The only tyrosine in the target sits in a helix, about one turn from a glutamate, where its ring offers a flat surface among polar side chains. The target is a TrfB transcriptional repressor protein domain-containing protein from Xenorhabdus vietnamensis, possibly a single domain of it, and the binder is a 125-residue nanobody. All structures are models, and all effects on binding are predicted from scores of the modelled interfaces rather than measured.

Target sequence: MKMAQKRQITQDEWERILPAIKARFSDSTTEIGYSVFVKGERQIDVAAQMGVTKQNVGLASKAIWTF

Starting nanobody: QVQLVESGGGSVQAGGSLRLSCAASGSIDNRRAMGWFRQAPGKEREGVAALKTYIGTTYYANSVKGRFTVSLDNAKNTVYLQMNSLKPEDTALYYCAAGDRPSLNVLKPSAYDYWGQGTQVTVSA

Folding the sequences together gives this model.
């Protein structure tokens, strides 16, 4: 964990923070955060699947991670 | 792979209630979305109710809001559709669906990868 180069959140951690995430962020931002940090999906793949830009995914991911 | 089996359909008079069940083979806590769709003869399949499992949010078509409730029992790998105050226009073949990918609109069929065979709901006046 201290040496994590890849930003990841465990399923248990996600479930604990989810109420706070949902209170602050849209469903689409919350879904992006789950996809990137819990499932470990690449931002470009998430963008393609959701039909949004990679920049949108990047901003949403950063917002979730810094929260 | 996920196999989906619907049950609970039948005939009921207008104003009545039915509860549909969709049993999934495999864990549905790995599915992003579970949804209920319906198709009346001569019409396209339309989204009725859906749930994004990872955030617990439910979505409903305007025509069923306040009357239908979708829910999930993870322990039984089963998703339910409680249908109250049924109307003749609710008559259709009802399908359960599961999707593994993120989607902006979970009431669209394109959000889903796996489909059940359907269960008939008939509402008489």
């Amino acid at each position: 964990m201290k040496m994590a180069q890849k930003r990841q959140i465990t399923q248990d951690e996600w479930e604990r923070i989810l109420p706070a995430i949902k209170a602050r962020f849209s469903d689409s931002t919350t879904e992006i955060g789950y996809s990137v940090f819990v499932k470990g999906e690449r931002q470009i793949d998430v963008a393609a699947q959701m039909g949004v830009t990679k920049q949108n995914v990047g901003l949403a991911s950063k917002a979730i991670w810094t929260f | 792979q996920v196999q989906l089996v619907e049950s609970g359909g039948g005939s009921v008079q207008a104003g009545g209630s039915l509860r549909l069940s969709c049993a999934a083979s495999g864990s549905i806590d790995n599915r992003r979305a579970m949804g209920w769709f319906r198709q009346a003869p001569g019409k396209e399949r339309e989204g009725v109710a859906a749930l994004k499992t990872y955030i617990g949010t439910t979505y409903y078509a305007n025509s069923v809001k306040g009357r239908f409730t979708v829910s999930l029992d993870n322990a039984k790998n089963t998703v339910y559709l409680q249908m109250n105050s049924l109307k003749p226009e609710d008559t259709a073949l009802y399908y359960c669906a599961a999707g593994d990918r993120p989607s902006l609109n979970v009431l669209k069929p394109s959000a889903y990868d796996y489909w059940g065979q359907g269960t008939q709901v008939t509402v008489s006046a």

Nanobody numbering is sequential along the chain. Each design is compared with the parent sequence, the best found up to that point.

Design 1 combines Y54F and T57S in CDR2 with P102K in CDR3. The starting nanobody has no reliable docked position, so none of the old residues has a known partner. The design underperforms in silico, and its placement is also uncertain.

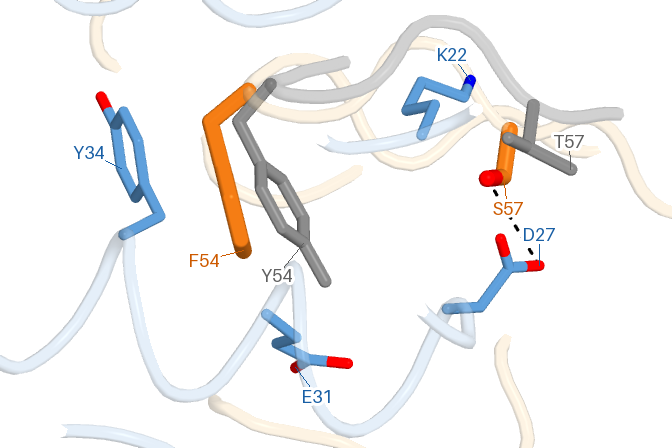
Y54F and T57S near target K22, D27, E31 and Y34, with old side chains in gray, new ones in orange and target residues in blue. Each close-up shows one of several predicted models, with close polar atoms joined by dashes; the description keeps to bonds found in a majority of the models.

Design 2 pairs Y54F with N105G in CDR3, again at positions without defined contacts. It too underperforms the parent sequence. Removing a hydroxyl and an amide side chain yields no settled interface.

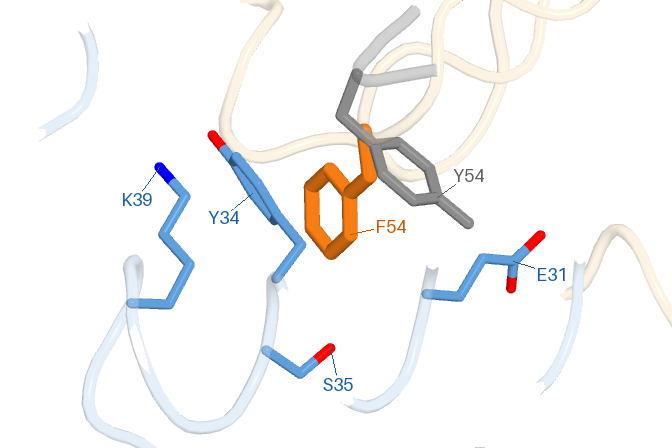
Y54F with target E31, Y34, S35 and K39.

Design 3 makes R32Y in CDR1 and Y54P and Y59P in CDR2, where the old partners are unknown. In silico, it underperforms. The prolines may distort the CDR2 backbone, but no dependable model supports this.

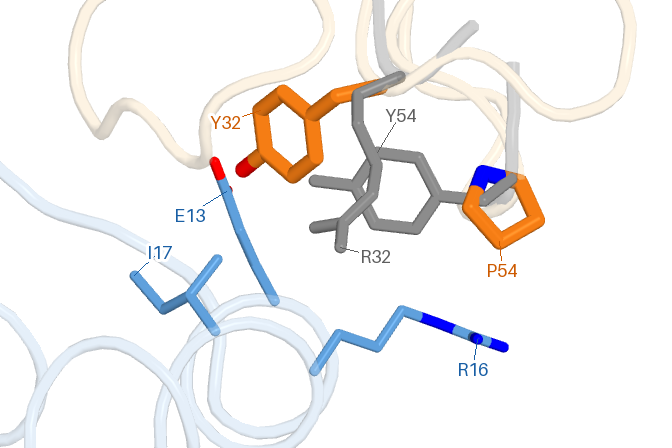
R32Y and Y54P with target E13, R16 and I17, the old binder overlaid on the new pose.

In design 4, I55W in CDR2 and S103F in CDR3 replace residues with no assigned contacts. The parent sequence outperforms it. The added aromatic bulk finds no consistent place on the target.

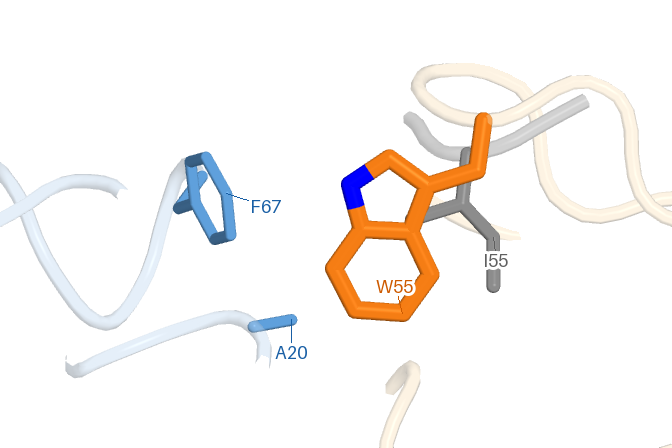
I55W with target A20 and F67, the old binder overlaid on the new pose.

Design 5 removes two arginines of unknown role through R32Y and, in CDR3, R101G. The less positive nanobody underperforms, and its docking remains unresolved.

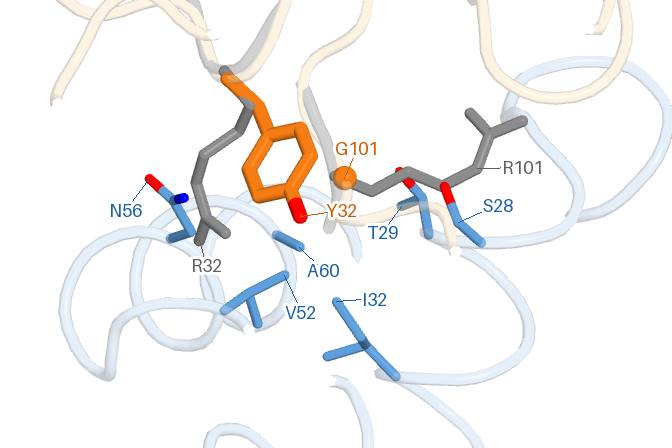
R32Y and R101G with target S28, T29, I32, V52, N56 and A60, the old binder overlaid on the new pose.

Design 6 carries R32S, I55S and Y59F, also at positions without established partners. It underperforms in silico. With no trustworthy interface, the loss cannot be traced to a contact.

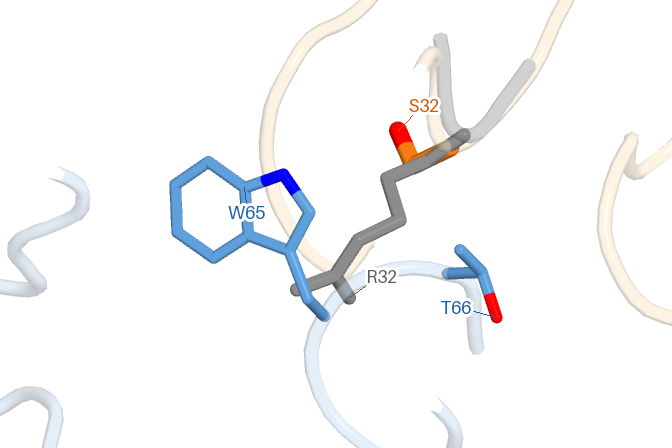
R32S with target W65 and T66, the old binder overlaid on the new pose.

Design 7 joins Y54F to P109A in CDR3, with the old contacts still undefined. It outperforms the starting nanobody and becomes the parent sequence. A credible interface emerges, in which binder F54 rests against target E31 and Y34, while binder A109 has no lasting partner. Phenylalanine suits a neighboring aromatic ring, and losing the proline may relax CDR3. Y54F does not help in designs 1 and 2, however, so the gain belongs to the pair.

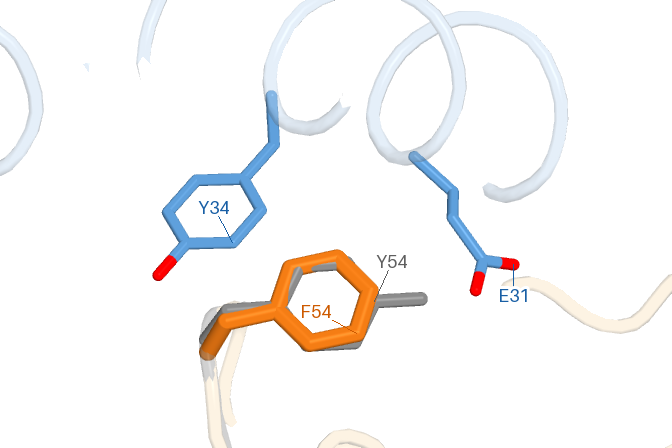
Y54F with target E31 and Y34.

Design 8 makes R32Y and F54H and restores the proline through A109P. In the parent sequence, R32 lies against target Y34, hydrogen-bonds to S35 and forms a salt bridge with E41. Binder F54 contacts target E31 and Y34, and binder A109 has no partner. The design underperforms, and its docking becomes uncertain. Two interface residues change together, so the cause is unclear.

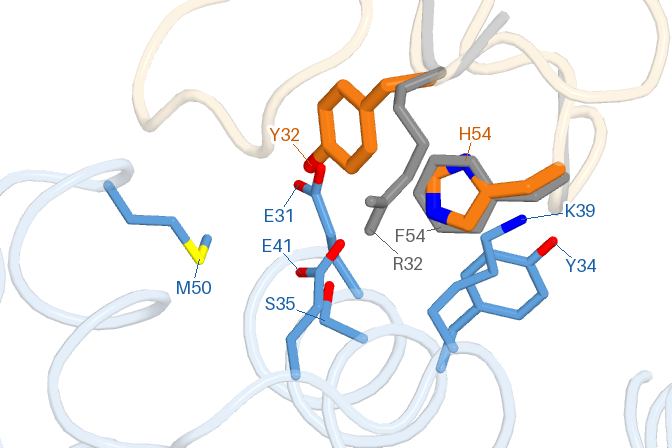
R32Y and F54H with target E31, Y34, S35, K39, E41 and M50, the variant overlaid on the earlier design's pose.

Design 9 makes only R32Y and F54H, replacing the same two neighbors of target Y34. It underperforms by a wide margin and has no reliable placement. The proline is therefore not needed for the loss, which follows from one or both of the shared substitutions.

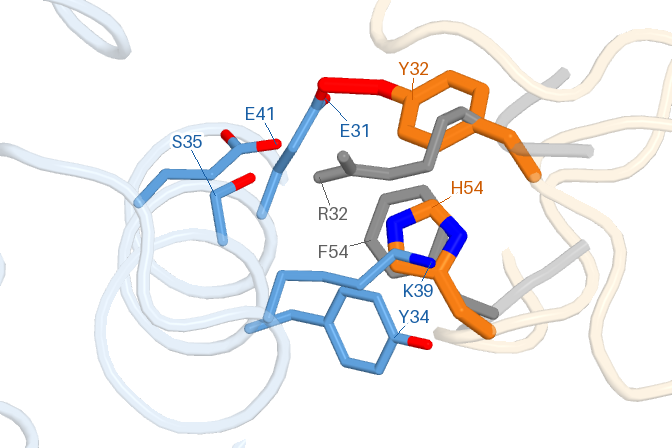
R32Y and F54H with target E31, Y34, S35, K39 and E41.

Design 10 alters CDR2 with K52R, G56R and T57S. Binder K52 packs against target E31 and forms a salt bridge with it, G56 has no steady partner, and T57 leans on target D27. This design far outperforms the parent sequence in silico and replaces it.

Binder R56 now forms a salt bridge with target E15, lies along L18 and shares a backbone hydrogen bond with K22. Binder S57 hydrogen-bonds to target K22 and D27, whereas binder R52 only grazes D27 and E31. Target E31 pairs with binder R32 instead, and loses its contacts with binder F54 and S103. The wider reach of CDR2 probably explains the gain, since arginine offers both a charge for glutamate and an aliphatic stem for leucine, although no substitution is isolated.

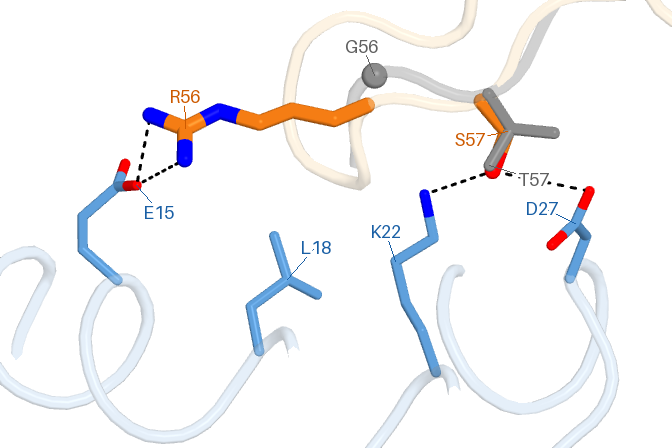
T57S and G56R with target E15, L18, K22 and D27.

Design 11 introduces R32K and F54H. The arginine forms salt bridges with target E31 and E41, touches Y34 and S35, and hydrogen-bonds to S35. The phenylalanine packs against target Y34 and has a backbone hydrogen bond with W14. In silico, the design underperforms severely, and no dependable interface remains. Every design carrying F54H shares this loss of docking, which suggests that histidine is too polar here, though it is never tested alone.

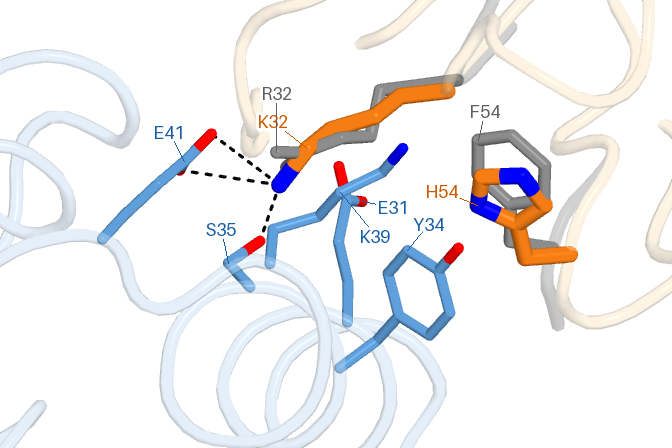
R32K and F54H with target E31, Y34, S35, K39 and E41.

Design 12 combines R32Y with S103V. The arginine has the same contacts with target E31, Y34, S35 and E41, while the serine only brushes E31 and M50. The pair outperforms the parent sequence by a large margin and is carried forward.

Binder Y32 lies across target E31, S35 and K39 and keeps a hydrogen bond to S35, while binder V103 just reaches M50. Binder R52 takes over the salt bridge to target E31, binder F54 gains contact with K39, and binder P102 leaves E31. Tyrosine may fit because it covers the stems of charged side chains while leaving the glutamate to R52. The earlier losses with R32Y all involve other backgrounds and accompanying substitutions.

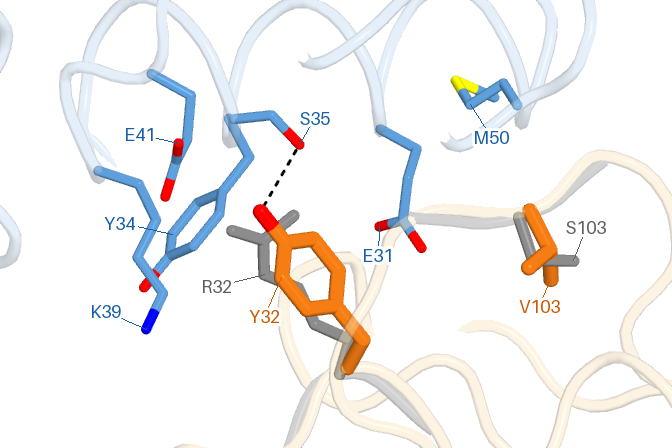
R32Y and S103V with target E31, Y34, S35, K39, E41 and M50.

Design 13 makes M34L in CDR1 and D100L in CDR3, where neither old residue steadily touches the target. It roughly matches the parent sequence, which is retained. The leucines also stay off the interface. Binder D29 and N30 gain hydrogen bonds with target K39, the former involving backbone, without an evident benefit.

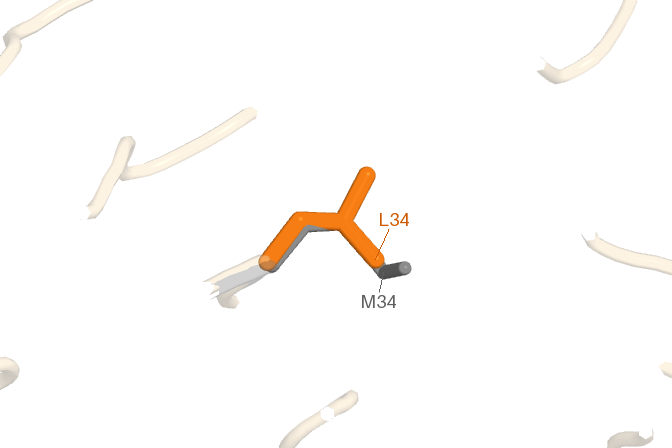
M34L, with no target residue close enough to be drawn.

Design 14 contains F54V, R56K and, in CDR3, L104Y. Binder F54 contacts target W14, Y34 and K39, binder R56 engages E15, L18 and K22, and binder L104 packs against target V52. The parent sequence outperforms this design by far.

Binder K56 keeps the arginine's contacts, but V54 no longer reaches target K39, and Y104 leaves target V52 and merely skims M50. Binder S57 loses its hydrogen bond to target D27. New contacts of binder Y32 with target Y34, and of binder P102 with E31, do not compensate. Poorer nonpolar fit at positions 54 and 104 is a plausible cause, though the lysine cannot be cleared.

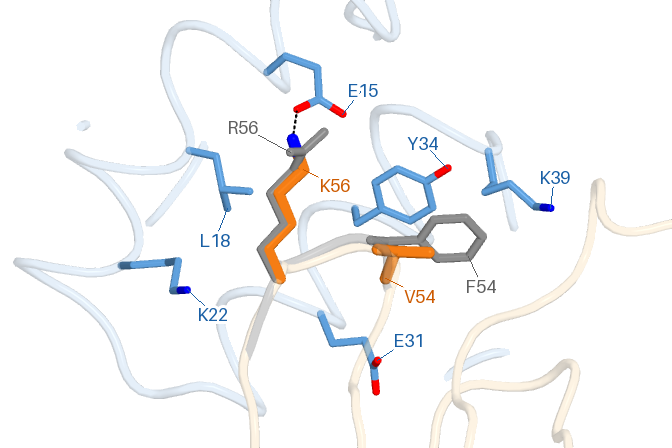
F54V and R56K with target E15, L18, K22, E31, Y34 and K39.

Design 15 makes Y32R and A33I in CDR1. The tyrosine covers target E31, S35 and K39 and hydrogen-bonds to S35, while the alanine has no stable contact. The design underperforms in silico. Binder R32 forms salt bridges with target E31 and E41 and keeps the S35 bond, but misses K39, and I33 gains no partner. Binder R52 loses its salt bridge, suggesting that the arginines can compete for target E31.

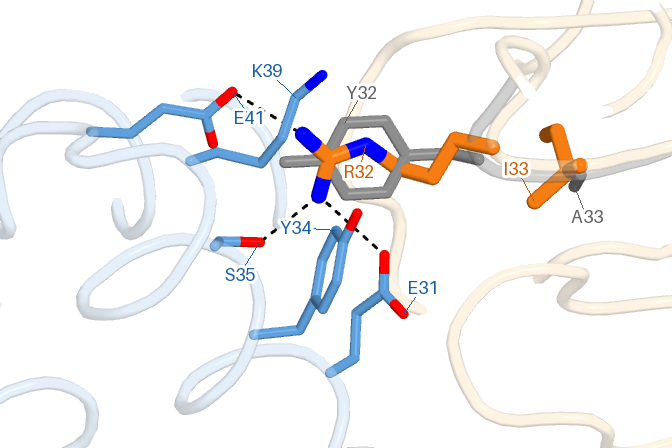
Y32R and A33I with target E31, Y34, S35, K39 and E41.

Design 16 pairs Y32R with M34L, replacing the same interface tyrosine and a methionine without target contacts. It also underperforms. Binder R32 again bonds to target E31, E41 and S35, and L34 stays clear. The R52 salt bridge survives, but neither binder R32 nor F54 packs against target K39. Since M34L is tolerated in design 13, the arginine is the likelier cause.

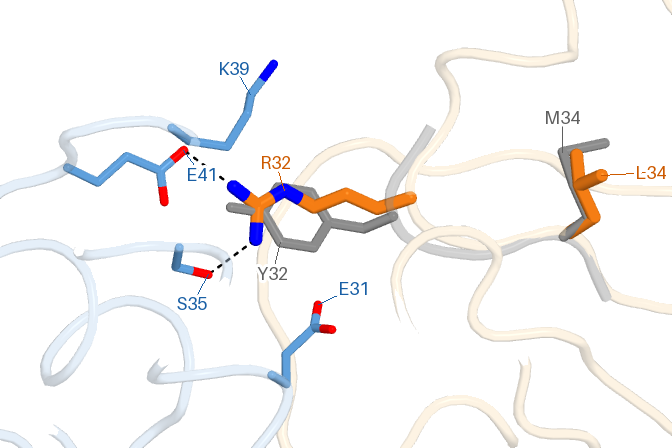
Y32R and M34L with target E31, S35, K39 and E41.

Design 17 couples Y32R, at the position covering target E31, S35 and K39, with G99A, at a CDR3 position off the interface. Again the parent sequence outperforms the variant. Binder R32 bonds to target E31, E41 and S35 and touches Y34, while A99 has no partner. Binder I55 and P102 gain contact with target E31, and L104 with M50, but R52 loses its salt bridge and F54 leaves target K39. All three reversions lose the packing of position 32 against K39, which may matter more than the salt bridges gained.

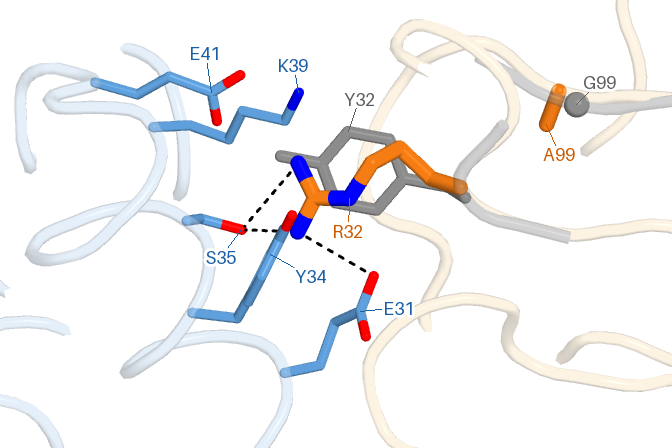
Y32R and G99A with target E31, Y34, S35, K39 and E41.

Design 12 is the best overall. It carries R32Y, K52R, Y54F, G56R, T57S, S103V and P109A, far outperforms the starting nanobody in silico, and has a confidently predicted interface.

Final nanobody: QVQLVESGGGSVQAGGSLRLSCAASGSIDNRYAMGWFRQAPGKEREGVAALRTFIRSTYYANSVKGRFTVSLDNAKNTVYLQMNSLKPEDTALYYCAAGDRPVLNVLKASAYDYWGQGTQVTVSA

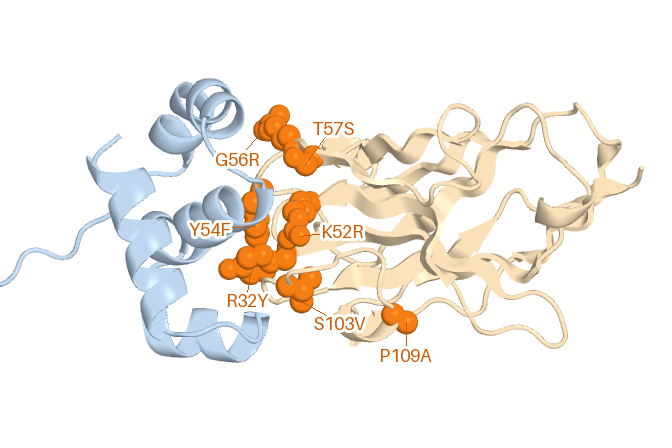
The whole final complex, with the target in pale blue, the binder in pale orange and side chains that differ from the start as orange spheres.

The predictions favor an interface carried mainly by CDR2 on the target's helices. At binder position 54, they favor phenylalanine against target Y34 and K39, with a backbone hydrogen bond to W14. Long, positive side chains suit positions 52 and 56, where arginines pair with target E31 and E15. Binder I55 supplies nonpolar packing against target L18, D27 and T30, while the hydroxyl-bearing S57 and Y59 hydrogen-bond to D27. Binder positions 55 to 57 also form hydrogen bonds with target K22.

In CDR1, the models prefer tyrosine at position 32, spanning target E31, S35 and K39. CDR3 adds packing, with binder R101 and P102 against target Q49, P102 against M50, and L104 against target V52. The predictions disfavor returning arginine to position 32 of this interface, despite its salt bridges. On the weaker evidence of combined substitutions, they also disfavor histidine or valine at position 54 and a bulky tyrosine at position 104.